Client: My target is an SDR family oxidoreductase from Alphaproteobacteria, possibly just one domain of it: MPPCAALRASAYGVSKAALIQLTRNLAVEWGPSGIRVNSIAPGLIKTEFARELWEDPEWLEKIENRTPLRRIGTPEDIAGVALFLASDASAYVTGQVIVADGGELIS

My starting binder is this nanobody: QVQLQESGGGLVQAGGSLRVSCAASGRPLSLYTTAWFRQAPGKEREFLAAMLTDAILAYGDSVRGRFTISRDYAKNSVDLQLDGLRPEDTAVYYCAALGRGSGSIRPGDYDYWGQGTQVTVSS

A model of the two together, with the target as the first chain:
């Protein structure tokens, strides 16, 4: 099992179901104050913590073959979603969890 | 006990950009709700954006579309990218952290504060 910075850094975080519910609850509570609340759920991302894994060509090929977009994600992929959620393009989006995993979860 | 230090403020012309950073020592910021506020002269502190846990992003209405919050795990920091700056954005920008629990849009609910970083936008 590769080490993951997100898993280690969020050892005190919430489960996925709790994350969804908390996002929804805060969106409802803070919406009247003009505050939008959303979450990002990334898939496997090419990070320093996973470096030994994604530098392994055999492991990387297996992951890419299982991912509909046929590639491991990058921090830039997640940053793009974060930018959308910060921008006016998402002005009517609140209470949502955006999964950015290249389609892996549904494959 | 977490200690917060803001950086990245300065003087910029209208339409310009700045990145302000909230670096923490003592404990990982991922254990906290981290929020950015600002306070213009003679005004109350205004909520701008927050990151709750590693995943939940909250954005206030007044800076809609111009400010982006993000986390840098390597630097143990939470940053706010300020784009499209206007003279009305001139303020001291504050980073605040709230220990375990839900976040807040009220400054008085936050336990830890940095000393602030001045952003001045000339016309």
């Amino acid at each position: 099992m590769p080490p993951c910075a997100a898993l280690r850094a969020s050892a005190y975080g919430v489960s996925k179901a709790a994350l969804i519910q908390l996002t929804r609850n805060l969106a409802v509570e803070w919406g009247p104050s003009g505050i939008r609340v959303n979450s990002i759920a990334p898939g496997l991302i090419k990070t320093e913590f996973a470096r030994e894994l994604w530098e392994d060509p055999e492991w990387l090929e297996k992951i890419e073959n299982r991912t509909p977009l046929r590639r491991i994600g990058t921090p830039e992929d997640i940053a793009g979603v974060a930018l959308f959620l910060a921008s006016d393009a998402s002005a009517y989006v609140t209470g949502q969890v955006i999964v950015a995993d290249g389609g892996e979860l549904i494959s | 006990q977490v200690q917060l230090q803001e950086s990245g403020g300065g003087l910029v012309q209208a339409g310009g950009s700045l990145r302000v950073s909230c670096a923490a020592s003592g404990r990982p910021l991922s254990l906290y709700t981290t929020a950015w506020f600002r306070q213009a002269p003679g005004k109350e502190r205004e909520f701008l954006a927050a990151m709750l846990t590693d995943a939940i992003l909250a954005y206030g209405d007044s800076v809609r579309g111009r400010f982006t919050i993000s986390r840098d795990y390597a630097k143990n920091s939470v940053d706010l990218q300020l784009d499209g700056l206007r003279p009305e954005d001139t303020a001291v920008y504050y980073c605040a952290a709230l220990g375990r629990g839900s976040g807040s849009i009220r400054p008085g609910d936050y336990d830890y504060w940095g000393q602030g970083t001045q952003v001045t936008v000339s016309s």

What is the site like?

Consultant: It is a largely nonpolar surface of helices and strands. Numbering each chain sequentially, rather than by an antibody scheme, the binder's CDR2 residues A55, L57 and Y59 form backbone hydrogen bonds with target I40, N38 and R36, like an added strand. Binder side chains meet target L19, L22, W30, I35, A82 and A86. All structures and binding outcomes here come from modeling, not measurement. The starting nanobody is our reference until a mutant outranks it.

Client: How would you classify the mutant with Y59W and G103N?

Consultant: Affinity-reducing, by prediction. In the reference, Y59 lies against target A86, while G103 in CDR3 only grazes target W30. The mutant has no reliable bound arrangement. Tryptophan may be too bulky, or the loop may need glycine's flexibility, but the two edits cannot be judged separately.

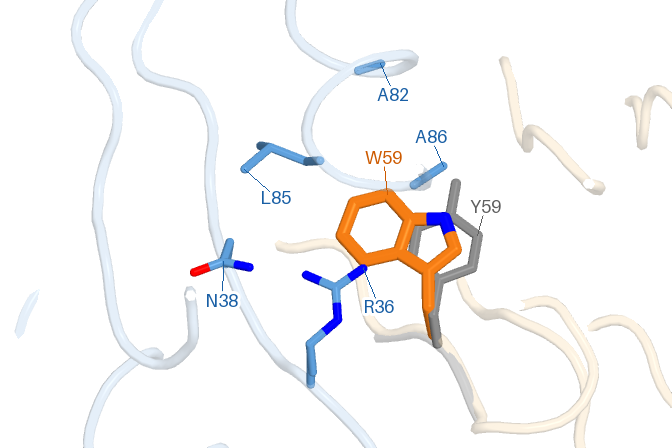
Y59W near target R36, L85 and A86, with the old side chain gray, the new one orange and target residues blue. Dashes in these pictures mark polar contacts in a single prediction; the text follows the consensus of the predictions, so the two can differ.

Client: Is I105F a gain-of-affinity edit?

Consultant: No, predicted affinity drops sharply. I105 in CDR3 rests against target W30 and I35, and with phenylalanine the model cannot place the binder with confidence. The larger ring may be hard to accommodate in this reference, although the contacts do not show why.

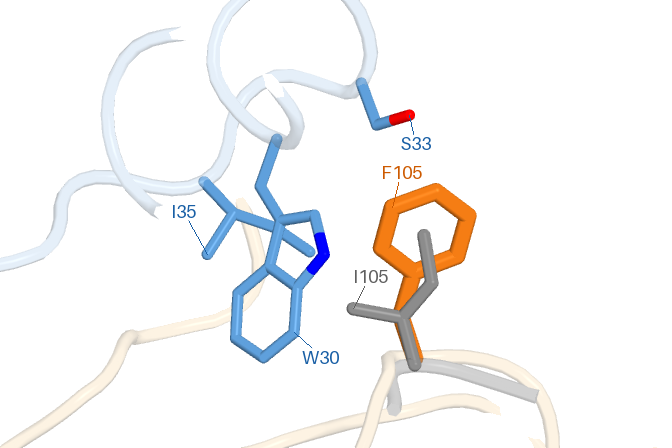
I105F laid onto the earlier design's pose, beside target W30, S33 and I35.

Client: Does A55R strengthen or weaken the complex?

Consultant: It is predicted to weaken it greatly. A55 touches target L19 and bonds to the backbone of target I40, whereas the mutant finds no convincing fit. A long, charged arginine probably suits neither the space nor its nonpolar surroundings.

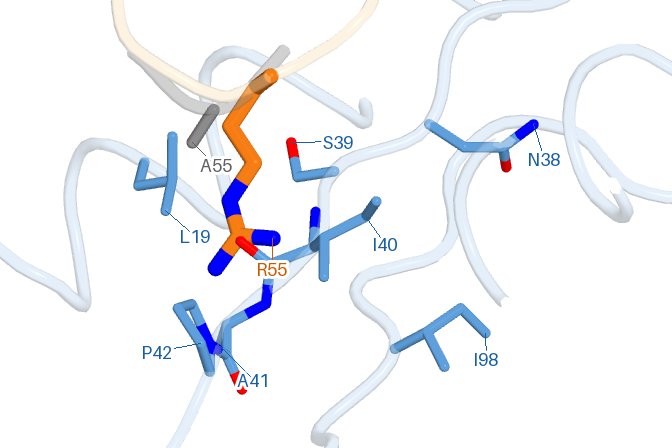
A55R laid onto the earlier design's pose, near target L19, I40 and P42.

Client: Is the I56L mutant worth synthesizing for tighter binding?

Consultant: No, it is expected to bind far worse. I56 in CDR2 nestles against target L19 and L22, and leucine leaves the binding mode uncertain. Both side chains are equally large and similarly greasy, so shape probably matters: isoleucine branches at the beta carbon, next to the backbone, and leucine farther out.

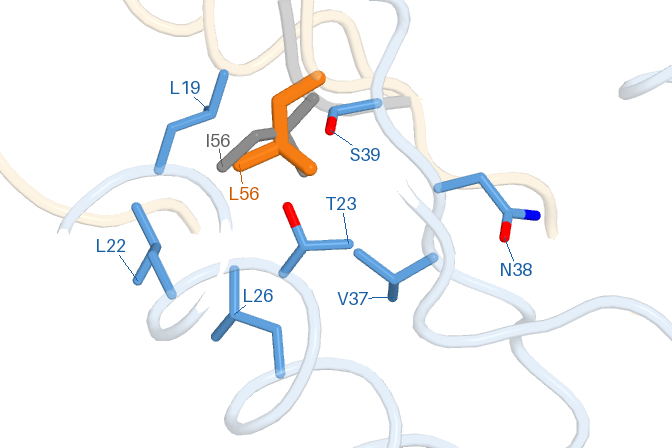
I56L beside target L19, L22 and T23.

Client: If we make A55P and Y59M, do we lose affinity?

Consultant: Yes, predicted affinity falls steeply. Both residues normally bond to the target's backbone, at I40 and R36, and no dependable complex emerges. Proline lacks an amide hydrogen and can disrupt strand pairing, while methionine gives up a flat ring. Either could be responsible.

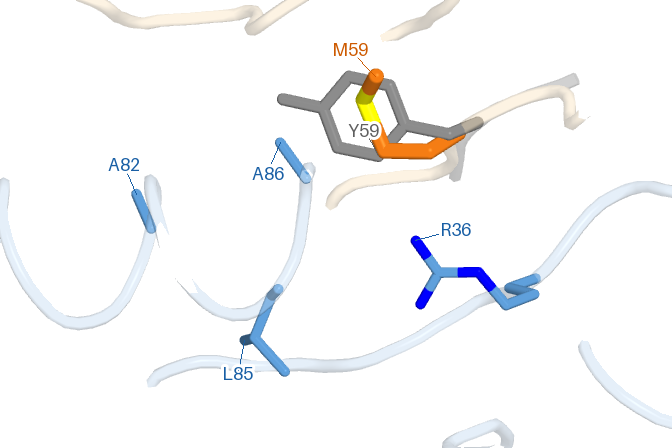
Y59M near target R36, L85 and A86.

Client: Where does the mutant with L57Y and Y59F fall?

Consultant: It is predicted to be affinity-enhancing, and becomes the reference. Y57 keeps leucine's backbone bond to target N38 and its contacts with I40 and A82. F59 retains the target R36 bond and A86 contact and adds L85, while the binder's framework T68 shifts from target A86 to L83. Two rings may cover this nonpolar patch better, but neither edit can take sole credit.

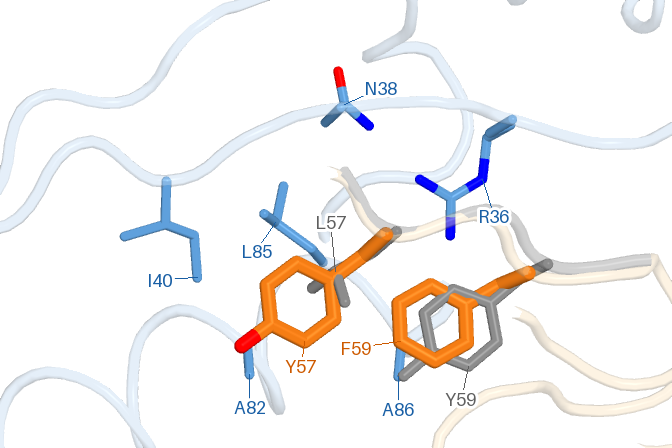
L57Y and Y59F with target N38, I40, A82, L85 and A86.

Client: Does Y57S bring a gain in affinity?

Consultant: No, it brings a large predicted loss. Y57 covers target I40 and A82, and with serine the binder has no well-defined placement. Serine could in principle make the same backbone bond, which suggests that the side chain's nonpolar bulk is needed too.

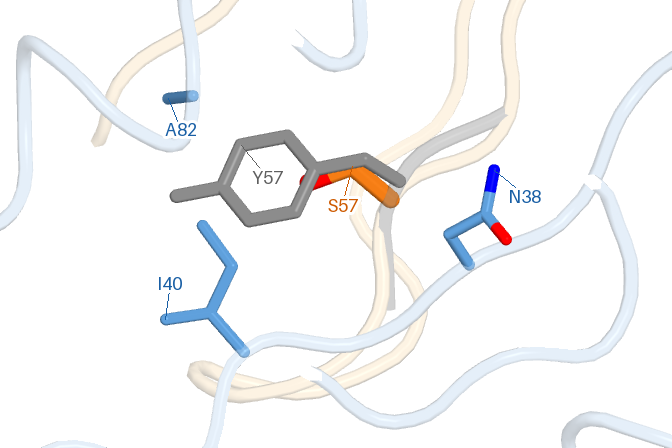
Y57S near target N38, I40 and A82.

Client: Is the complex stronger or weaker with L52E?

Consultant: Much weaker, the model predicts. L52 in CDR2 only brushes target L26, yet glutamate leaves no trustworthy complex. Even a light contact can sit in nonpolar surroundings where a charge is costly, or the leucine may help support the loop.

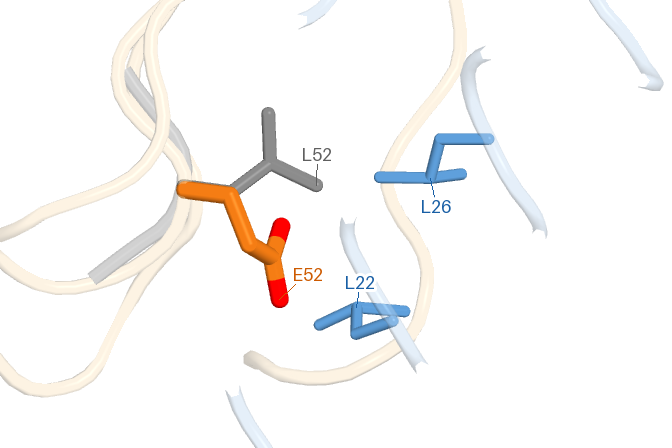
L52E near target L22 and L26.

Client: Would F59D be worth making?

Consultant: No, its predicted binding is far poorer. F59 leans on target L85 and A86, and the aspartate mutant does not settle into a clear position. Target R36 might look like a charge partner, but its bond to F59 runs through the backbone. Aspartate probably just replaces useful nonpolar surface with a poorly accommodated charge.

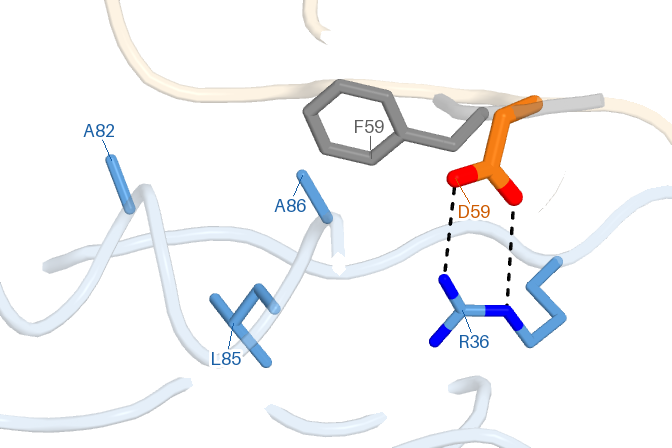
F59D near target R36, L85 and A86.

Client: Do we lose affinity with F59I?

Consultant: Yes, a great deal, by prediction. The ring's contacts with target L85 and A86 give way to an unresolved binding mode. Isoleucine is hydrophobic too, so I infer that this spot calls for the reach or flatness of phenylalanine or tyrosine.

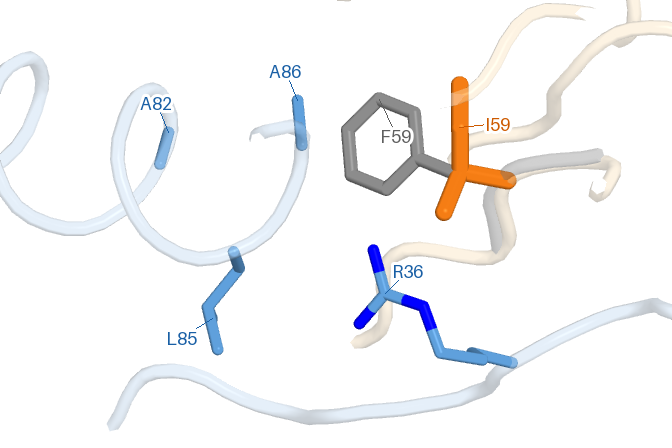
F59I near target A82, L85 and A86.

Client: How do you classify I56T?

Consultant: Strongly affinity-reducing in the model. Threonine keeps the beta branch, but is shorter and brings a hydroxyl to where I56 meets target L19 and L22. No credible fit results. Taken with I56L, this suggests that both shape and nonpolar character matter here.

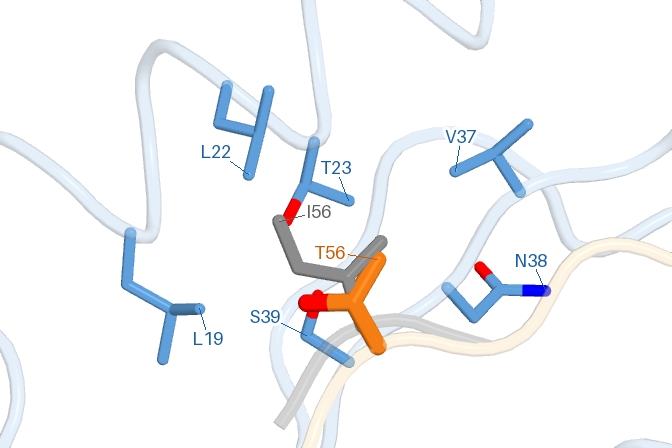
I56T beside target L19, L22 and S39.

Client: Is A55V a gain-of-affinity edit?

Consultant: Yes, predicted affinity improves, and this mutant is the new reference, with Y57 and F59 retained. V55 has the same partners as alanine, touching target L19 and bonding to the I40 backbone. Valine favors strand geometry and may fill the space more snugly, without arginine's length or charge.

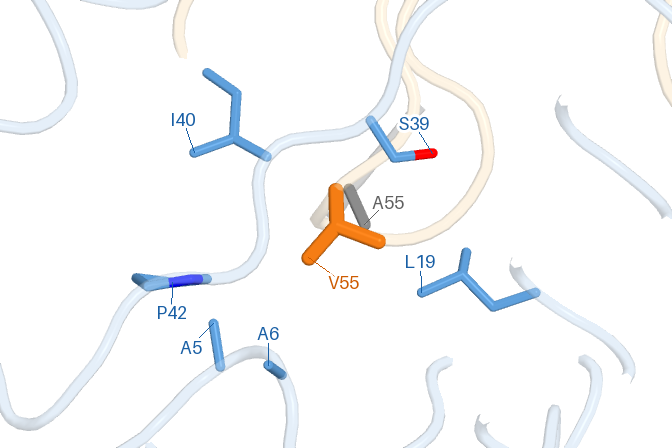
A55V with target L19, I40 and P42.

Client: Do D54N and F59Y together strengthen or weaken the complex?

Consultant: They are predicted to weaken it. D54 in CDR2 has no lasting target contact, and N54 merely skims target A11. Y59 keeps phenylalanine's contacts with target R36, L85 and A86. In the binder's framework, T68 gains contact with target A86, while R64 stops resting on target D88. The added hydroxyl or the removed charge could be the cause.

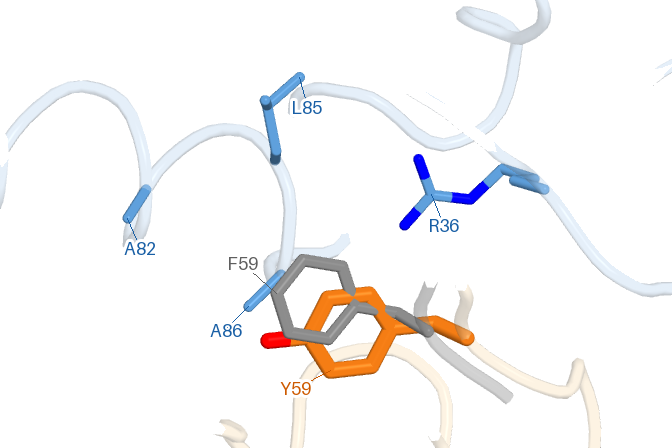
F59Y with target R36, L85 and A86.

Client: Is I105F worth synthesizing on the present reference?

Consultant: Yes, likely so: it is predicted to bind better, and becomes the reference. F105 keeps isoleucine's contacts with target W30 and I35 and also reaches S33. The same edit does badly in the starting nanobody, so V55, Y57 and F59 may anchor the binder well enough to exploit a larger ring. An edit's value can depend on its background.

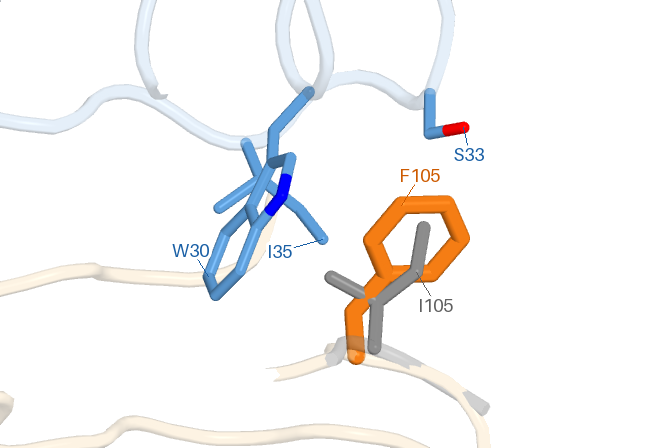
I105F with target W30, S33 and I35.

Client: If we make Y57E, does affinity suffer?

Consultant: Yes, predicted affinity falls heavily. Tyrosine's ring lies over target I40 and A82, and with glutamate the binder's position becomes doubtful. Those nonpolar residues offer nothing to compensate a carboxylate for losing its surrounding water, which is the likely problem.

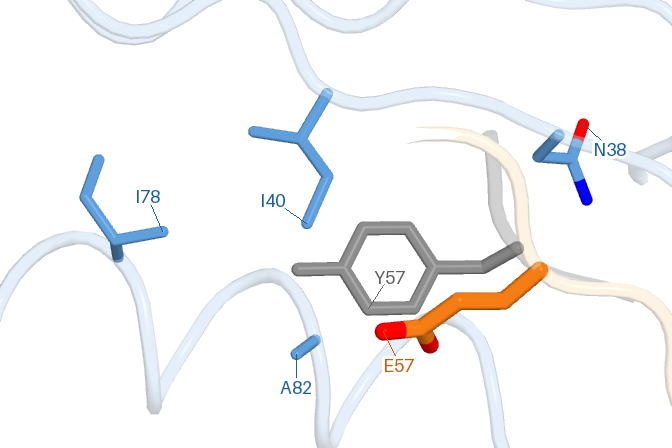
Y57E near target I40, I78 and A82.

Client: Which class does S104D belong in?

Consultant: Roughly neutral, by prediction, so the reference stands. Serine and aspartate at this CDR3 position both make only glancing contact with target W30. Binder R106 gains contact with W30, while binder L52 and A58 lose theirs and F105 loses target S33. The position seems to tolerate a small polar residue, even a charged one.

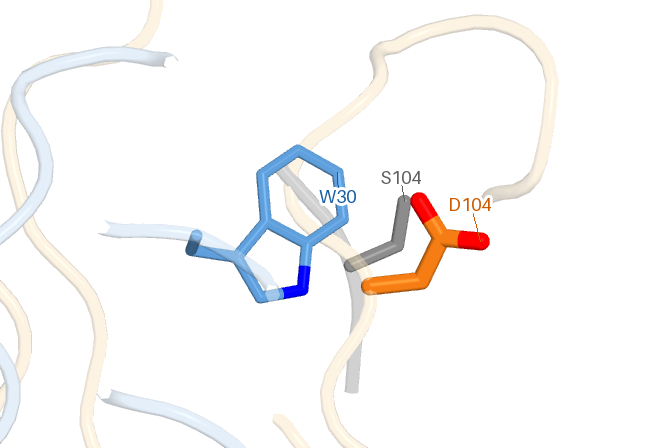
S104D beside target W30.

Client: Does Y57H give a gain in affinity?

Consultant: No, it greatly reduces predicted affinity. H57 keeps the backbone bond to target N38 and the contact with I40, but loses A82. Its smaller, more polar ring seems unable to cover the patch. Since leucine also reaches A82, nonpolar coverage appears to matter more than having a ring.

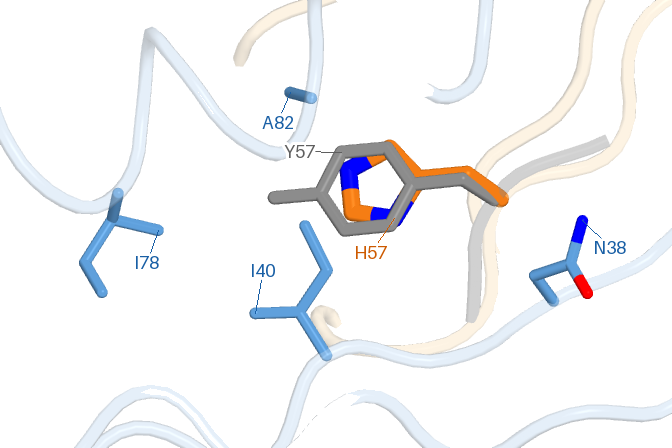
Y57H with target N38, I40 and A82.

Client: Does S104F strengthen or weaken the complex?

Consultant: It weakens it markedly in the prediction. Where serine hardly meets target W30, phenylalanine presses against both W30 and I35. However, binder L52 and A58 lose W30, and binder R64 loses its salt bridge to target D88. The ring probably crowds an occupied patch and shifts the binder, costing more than it adds.

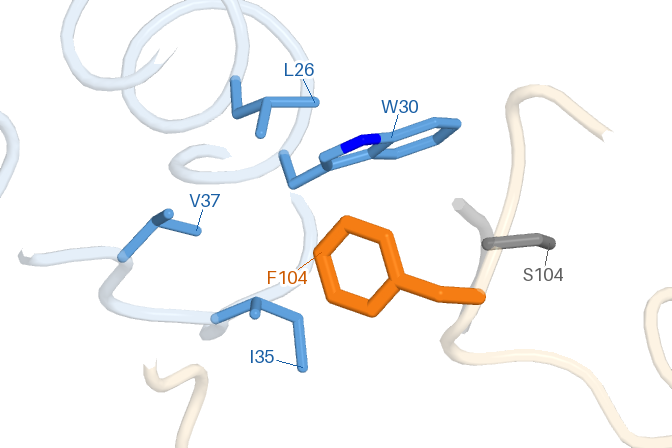
S104F with target L26, W30 and I35.

Client: Which design is best overall?

Consultant: The one carrying A55V, L57Y, Y59F and I105F, which has a confidently modeled interface and is predicted to bind far better than the start: QVQLQESGGGLVQAGGSLRVSCAASGRPLSLYTTAWFRQAPGKEREFLAAMLTDVIYAFGDSVRGRFTISRDYAKNSVDLQLDGLRPEDTAVYYCAALGRGSGSFRPGDYDYWGQGTQVTVSS

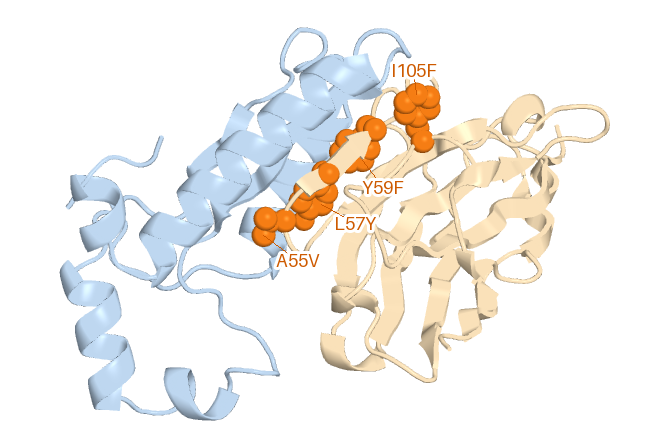
The final complex, with the target pale blue, the binder pale orange and side chains that differ from the start as orange spheres.

Client: What does this target want from a binder?

Consultant: The predictions favor a CDR2 strand whose positions 55, 57 and 59 bond to the backbone of target I40, N38 and R36, backed by well-fitted nonpolar side chains. That means compact valine at 55 against target L19, isoleucine at 56 against L19 and L22, tyrosine at 57 over I40 and A82, and phenylalanine at 59 on L85 and A86.

Binder L52, A58 and F105 gather around target W30, with F105 favored only alongside the CDR2 edits. The framework contributes too: F47 meets target I35, D61 and G65 bond to the backbone of target G34 and A86, and R64 forms a salt bridge with target D88.

The predictions argue against the charged residues tried at binder positions 52, 55, 57 and 59, smaller polar ones at 56 and 57, and a bulky ring at 104. Even hydrophobic swaps such as I56L and F59I fare badly, so each side chain appears to need a matching shape as well as matching chemistry.